A protein surface that combines an exposed β-strand with nonpolar side chains poses a double problem: a binder must satisfy the backbone's hydrogen-bonding groups while fitting the greasy surface around them. The target here is the gamma subunit of 2-oxoglutarate ferredoxin oxidoreductase from Paracholeplasma, or possibly one domain of it. All structures and outcomes are model predictions, untested by experiment.

Target sequence: MNKTIRIAGFGGQGVMLLGQLIAHASMNKGYQSTFVPTYGPETRGGTANCMVCISDEEIFSPVFDQSMDFICFNEPSYLKFYDKTKNLILYNATLVKTKNNDERHIGIEATLLAKEIDDRSLNMVMLGAYLKKTNLLNLEDVINSLAYFFKDSKKHLIEQNINAIKAGYQAL

Starting binder: GKITIKTKNYTLELKNIDDSDHELTYEEKKNGVIVKIKSKKGILQLDIYDKKGKLLLQIFIFFPKKETEALDIDLEEN

This is the structural model for those sequences.
């Protein structure tokens, strides 16, 4: 099993945390994984993005131009990467208006769903939807990894993030 | 273990990397880059710089627990 994922959006939408969480949960499930953040604020006009690779074998190419899957948070990121995605384009339909409806495209109103819980849980709604479509990880695998990233003063955010993951999962 | 990193501009091969906690600085002369390697709690961080000290690339590698040994290692409490 080999999976390559690009995750992209604006800074502050939780793109980097989402990538790290997927990699960490995959490691705990017994996969090797890699996380590669993008360099430089001048690159691609302020888009936050990262690359995640997950494999049951050694990872040889943690950096890639084209990905199997694309988790897309906003319109500018969509325009930059939609044509570099092979299998799944999961996009935040609240912020992305696309006229391309081929089989790769799955839209979710993630910003709207997150407002019912907390605006800052947008990334977890997108994660829940991604898990539903790919079955990459169980919900329990991801929930167990949340404690690693939400420690001490942030522990109170774990429950709302679980609710956001479930909302995204159930929306598809 | 061997780690091979391929980008549009260069290919790096790193050998004898383990998952022990340590720091290592490695000069890769073929591509003219400096690689700083940090390892902590089963996560390997590679920071790749050009000769002028500009950070070109960061790679985080997550190594799974060995399933046959069934080690109960808490990555947060090491």
């Amino acid at each position: 099993m080999n999976k390559t994922i690009r995750i992209a959006g604006f800074g502050g939408q939780g793109v980097m945390l989402l990538g790290q969480l997927i990699a960490h949960a995959s490691m705990n499930k017994g996969y090797q994984s890699t996380f590669v953040p993008t360099y430089g604020p001048e690159t691609r006009g302020g888009t936050a993005n990262c690359m995640v690779c997950i494999s049951d074998e050694e990872i040889f190419s943690p950096v890639f131009d084209q990905s199997m899957d694309f988790i897309c948070f906003n319109e500018p990121s969509y325009l930059k990467f939609y044509d570099k995605t092979k299998n799944l384009i999961l996009y935040n339909a609240t912020l992305v208006k696309t006229k391309n409806n081929d089989e790769r495209h799955i839209g979710i109103e993630a910003t709207l769903l997150a407002k019912e819980i907390d605006d800052r849980s947008l990334n977890m709604v997108m994660l829940g939807a991604y898990l539903k479509k790919t079955n990459l990880l169980n919900l329990e695998d991801v929930i167990n990894s949340l404690a690693y990233f939400f420690k001490d003063s942030k522990k109170h955010l774990i429950e709302q993030n679980i609710n956001a993951i479930k909302a995204g999962y159930q929306a598809l | 273990g061997k780690i091979t990193i391929k980008t549009k501009n260069y290919t790096l091969e790193l050998k004898n990397i383990d998952d022990s906690d340590h720091e290592l600085t490695y000069e890769e002369k073929k591509n003219g880059v400096i690689v700083k390697i940090k390892s902590k709690k089963g996560i390997l961080q590679l920071d790749i710089y050009d000769k002028k000290g500009k950070l070109l690339l960061q790679i985080f590698i997550f190594f799974p627990k060995k399933e046959t040994e069934a080690l109960d290692i808490d990555l947060e409490e090491n």

The binder's Phe60 and Phe62 form backbone hydrogen bonds with target Phe35 and Ser33, respectively, while its Pro64 rests against target Gly30, Tyr31 and Gln32. Mutated positions always belong to the binder. Each variant is built on and compared with the reference, the best design so far.

Lysine in place of Glu76 is predicted to leave affinity about the same. Neither loop residue holds a steady contact with the target, which probably explains why the charge reversal is tolerated. Binder Gln58 gains a hydrogen bond to target Tyr39, but the reference stands.

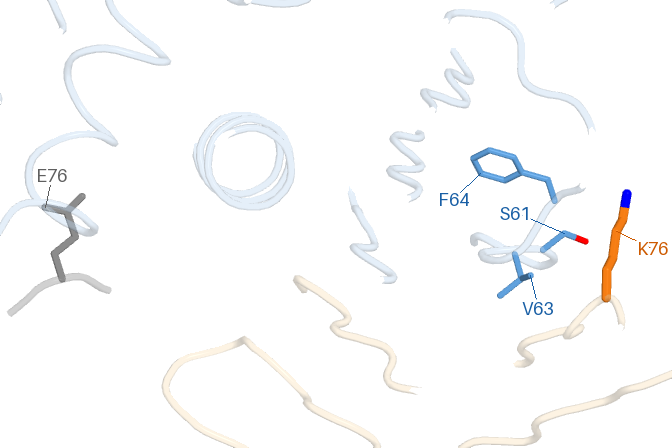
Lysine (orange) in place of Glu76 (gray), overlaid near target Ser61, Val63 and Phe64 (blue). Throughout, dashed lines are the polar contacts of just the one model drawn; only those that persist from model to model count as bonds in the text.

Methionine in place of Gln58, with proline in place of Phe60, makes the predicted interaction far weaker. Both original residues lie against target Pro37, and the variant cannot be placed with confidence. Proline, lacking both an aromatic ring and a backbone NH, is the likelier culprit in a paired strand, although it is not tested alone.

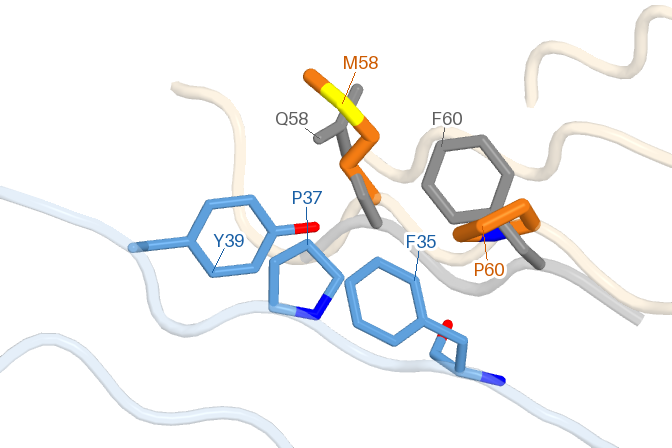
Methionine and proline in place of Gln58 and Phe60, overlaid on the earlier pose by target Phe35, Pro37 and Tyr39.

If isoleucine replaces both Gly42 and Glu76, and methionine replaces Leu56, binding is expected to weaken. Ile42 packs against target Met27, which glycine only grazes, while the other positions stay out of steady contact. The contacts do not explain the loss.

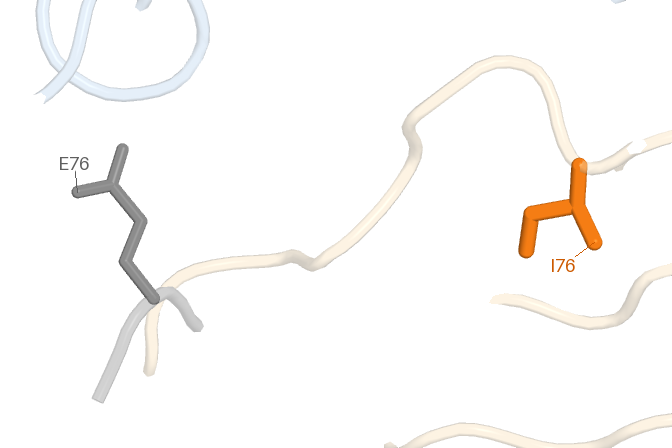
Isoleucine in place of Glu76, overlaid, with no target residue near enough to draw.

The variant with arginine in place of Gln58 is predicted to bind more strongly, and becomes the reference. Where glutamine packs on target Pro37, arginine only brushes Phe35, Val36 and Pro37. The gain may instead come from a shifted pose, in which binder Ile3 meets target Pro62 and binder Thr4 bonds to the backbone of target Phe60.

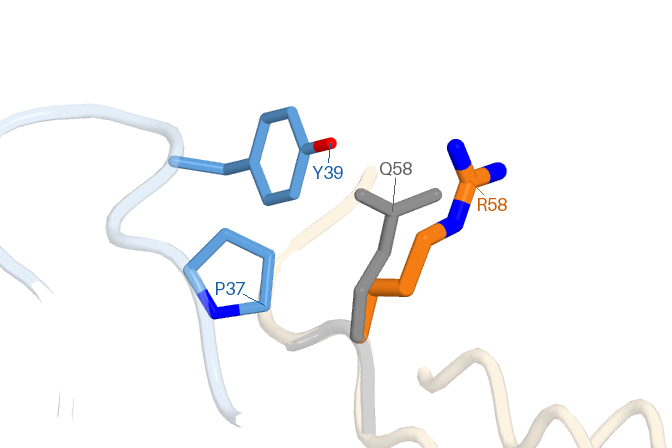
Arginine in place of Gln58, beside target Pro37 and Tyr39.

Serine in place of Pro64, with lysine in place of Ala70, sharply compromises predicted affinity. Serine trades proline's packing on the target's Gly30–Gln32 stretch for hydrogen bonds to Gln32, and Lys70 comes faintly into contact with target Glu58 and Ile59. The pose shifts, undoing the contacts of binder Ile3 and Thr4. Either mutation could be responsible.

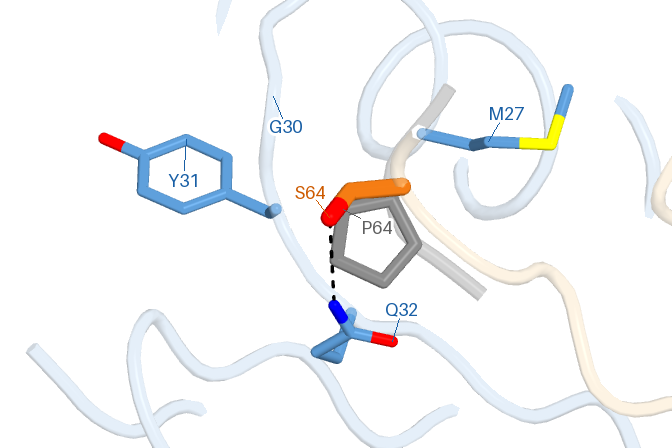
Serine in place of Pro64, beside target Met27, Gly30, Tyr31 and Gln32.

Phenylalanine in place of His22, proline in place of Lys41 and glutamine in place of Arg58 together make the modelled interaction stronger. Neither loop position, 22 or 41, contacts the target steadily, and Gln58 touches it only lightly. The pose shifts, however: binder Ile43 settles on target Met27 and Tyr148, and Pro64 reaches Met27, while the Ile3 and Thr4 contacts disappear. The loop mutations may act indirectly through the binder's shape. Both carry into the new reference, with glutamine restored at 58.

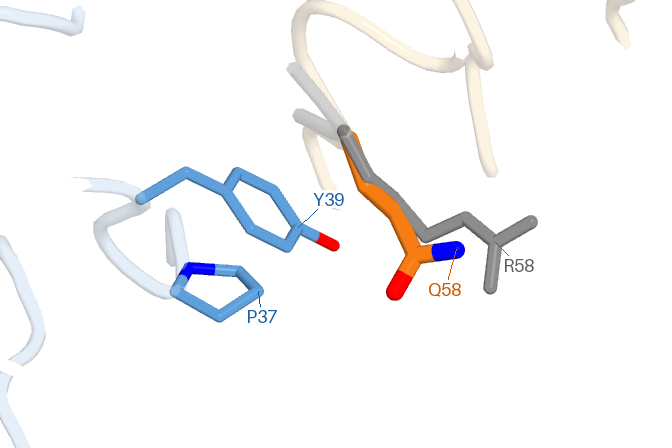
Glutamine in place of Arg58, beside target Pro37 and Tyr39.

With tyrosine in place of Phe60 and histidine in place of Ile61, binding is expected to weaken greatly. Tyrosine keeps phenylalanine's contacts, and histidine stays on target Thr34 while reaching target Ile59. Yet the binder shifts, and its Ile43 and Pro64 lose their packing on target Met27. Added polarity may suit this strand poorly, though the mutations cannot be separated.

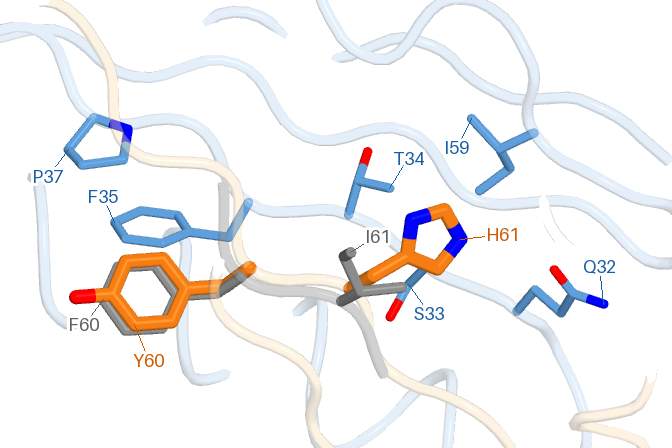
Tyrosine and histidine in place of Phe60 and Ile61, with target Thr34, Phe35, Pro37 and Ile59.

The variant with only serine in place of Pro64 binds far more weakly in the model. Proline packs against target Met27, Gly30, Tyr31 and Gln32, whereas serine merely skims Met27, and binder Ile43 loses its hold there too. The rigid, nonpolar ring probably both fills this surface and shapes the loop, so its loss could also account for the earlier serine variant.

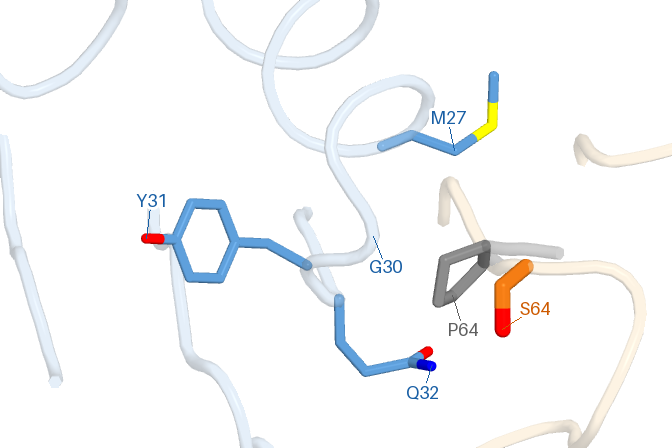
Serine in place of Pro64 alone, near target Met27, Gly30, Tyr31 and Gln32.

Arginine in place of Ile59, tyrosine in place of Phe63 and phenylalanine in place of Leu71 severely reduce predicted affinity. The binder adopts a different pose. Arginine keeps target Thr34 and hydrogen-bonds to the backbone of target Ile59, but abandons Val36 and Pro62, a nonpolar patch presumably ill suited to a charge. Position 63 loses its faint contacts and position 71 its packing on target Ile59, so blame may be shared.

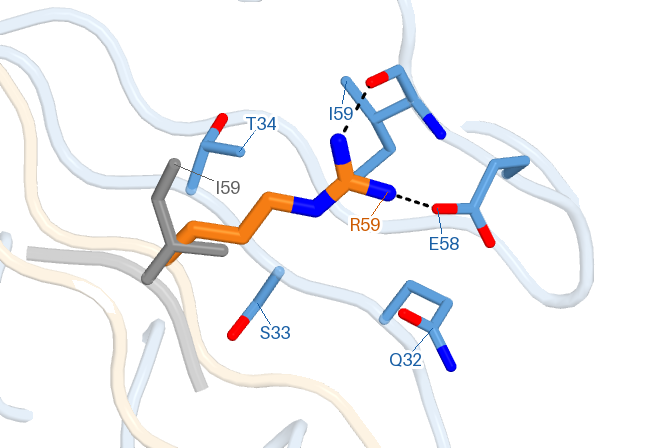
Arginine in place of Ile59, overlaid, with target Thr34, Glu58 and Ile59.

Relative to the reference, aspartate in place of Gly42 and asparagine in place of Asp72 make the computed interaction much weaker. Asn72 turns a like-charge encounter with target Glu58 into a hydrogen bond, which looks favorable. Asp42, however, presses against target Met27, and binder Ile43 loses that contact. Both substitutions at 42 accompany losses, hinting that glycine's smallness or flexibility matters, but neither is isolated.

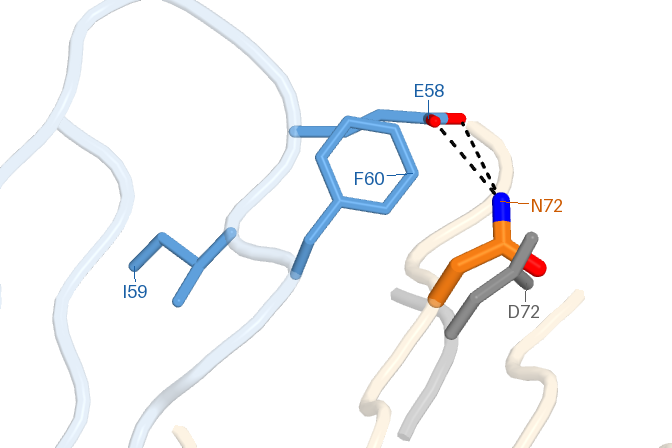
Asparagine in place of Asp72, beside target Glu58, Ile59 and Phe60.

If proline takes the place of Leu44 and lysine that of Ala70, binding is predicted to improve, and both mutations enter the reference. Position 44 has no steady contact before or after. Alanine scarcely reaches the target, whereas Lys70 lies along target Ile59 and bonds backbone to backbone with target Phe60. Binder Phe62 extends onto target Thr34 and Phe35, and binder Asp72 moves away from target Glu58, although Ile43 loosens from Met27. Better seating of the strand bearing Lys70 may explain the gain, but neither mutation can claim it alone.

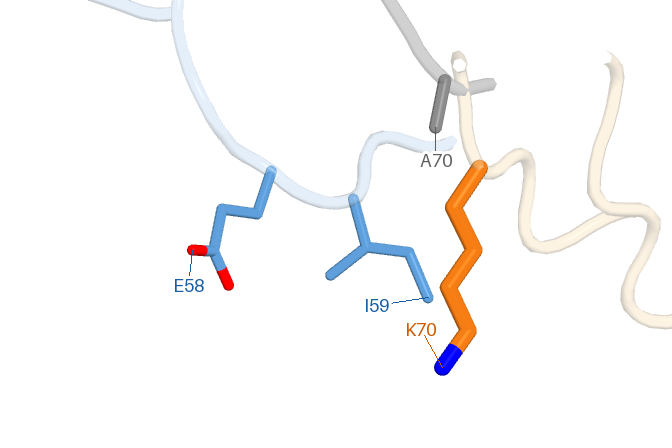
Lysine in place of Ala70, overlaid, with target Glu58 and Ile59.

The variant with tyrosine in place of Glu67 and threonine in place of Asp72 is predicted to bind much more weakly. Tyrosine retains the packing on target Gln32 and adds a hydrogen bond. Threonine keeps the backbone bond to target Phe60 but loses aspartate's contacts with target Ile59 and Ser61. Binder Lys70 also lets go, suggesting a loosened strand.

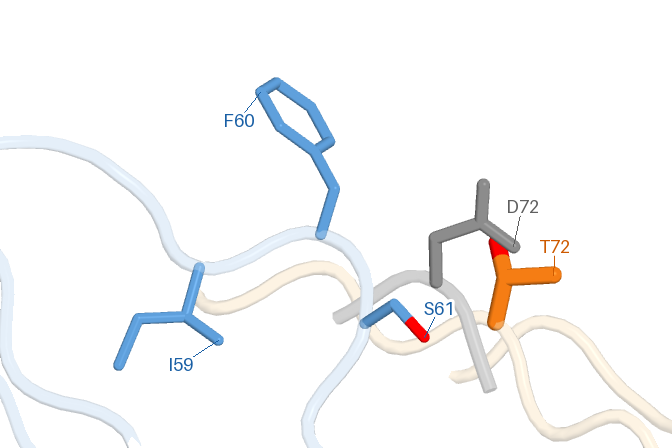
Threonine in place of Asp72, beside target Ile59, Phe60 and Ser61.

Lysine in place of Phe62, with methionine in place of Lys70, heavily compromises predicted affinity. Phenylalanine spans target Ala23, His24 and Met27 on a helix and Ser33 to Phe35 on the strand. In the variant's different pose, lysine reaches only Met27 and the backbone of Asn28, while Met70 gives up target Ile59 and Phe60. A flexible, charged chain probably cannot fill the ring's place, though both mutations may contribute.

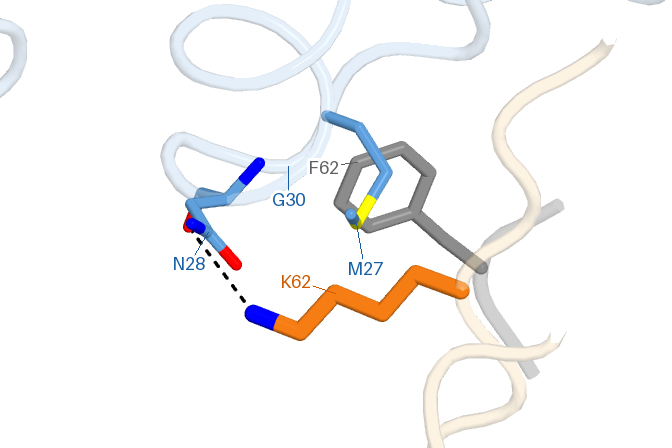
Lysine in place of Phe62, overlaid, with target Met27, Asn28 and Gly30.

Leucine in place of Ile34 and threonine in place of Ile59 make the modelled interaction far weaker. Position 34 loses only a marginal touch on target Ile59. Threonine keeps target Val36 and Pro62 but loses Thr34, and binder Lys70 and Leu71 lose contacts with target Phe60. As with arginine, polarity at 59 seems unwelcome, though again it is not tested alone.

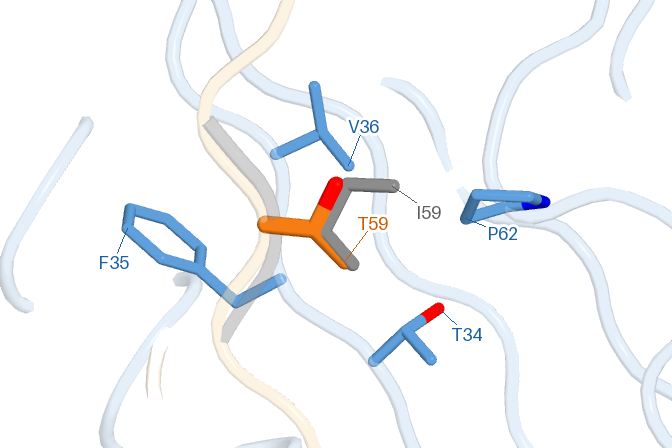
Threonine in place of Ile59, with target Thr34, Val36 and Pro62.

If leucine is introduced in place of Phe60, binding is expected to weaken greatly. Leucine preserves the backbone bond and packing with target Phe35 but exchanges Pro37 for Gln20. The pose shifts, and binder Leu57, Ile61 and Phe62 lose contacts along the target strand, evidently uncompensated by a salt bridge from binder Lys2 to target Glu58. Hydrophobicity alone appears insufficient here.

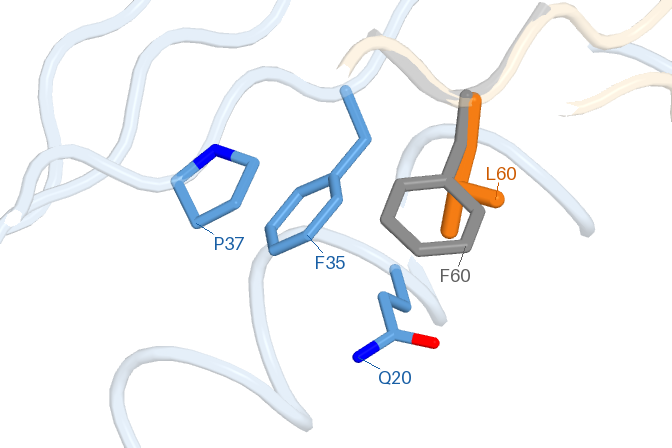
Leucine in place of Phe60, with target Gln20, Phe35 and Pro37.

The variant with arginine in place of Ile43, isoleucine in place of Phe62 and serine in place of Pro64 is predicted to bind far more weakly. No reliable pose emerges. All the original residues touch target Met27, Ile43 only lightly. Serine is damaging on its own, so the other mutations cannot be judged individually.

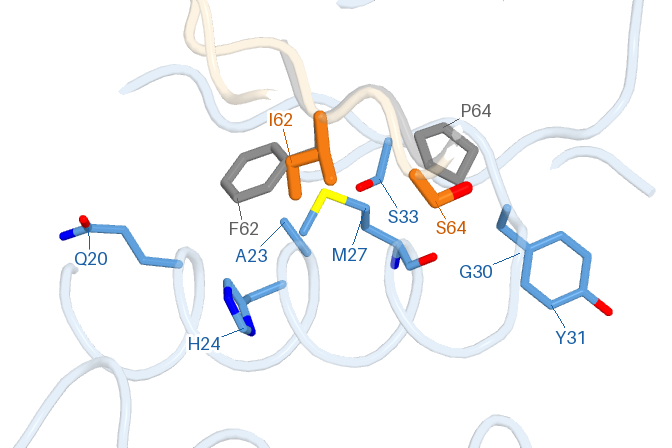
Isoleucine and serine in place of Phe62 and Pro64, overlaid on the earlier pose by target His24, Met27, Tyr31 and Ser33.

The best design overall carries Phe22, Pro41, Pro44 and Lys70. It is predicted to bind far more strongly than the starting design, through a confidently modelled interface.

Final binder: GKITIKTKNYTLELKNIDDSDFELTYEEKKNGVIVKIKSKPGIPQLDIYDKKGKLLLQIFIFFPKKETEKLDIDLEEN

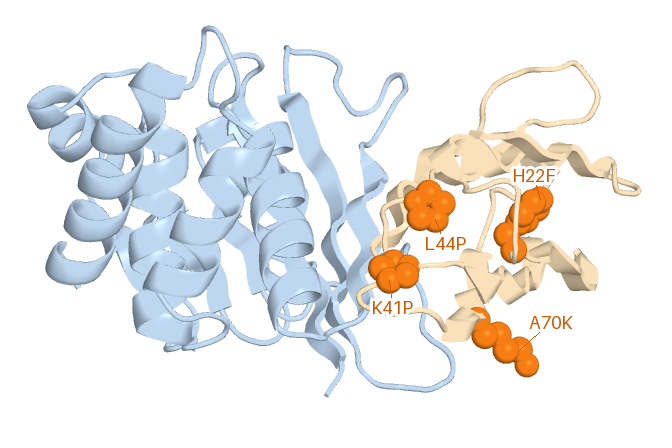
The final complex, with the target pale blue, the binder pale orange and side chains that differ from the start as orange spheres.

The predictions favor a binder strand paired with the backbone of target Ser33 and Phe35, presenting nonpolar side chains. The firmest evidence, from single mutations, supports phenylalanine at binder position 60, against target Phe35 and Pro37, and proline at 64, against target Met27, Gly30 and Tyr31. Combined mutations point to an aromatic ring at 62, between the target's helix and strand, and isoleucines at 59 and 61, over target Thr34 and its neighbors. A second binder strand, bearing Lys70, Leu71 and Asp72, grips the target loop from Ile59 to Pro62. The predictions disfavor polar or charged replacements at these nonpolar positions, proline within the paired strand and, more tentatively, side chains at 42. New hydrogen bonds and salt bridges do not rescue variants that lose this packing.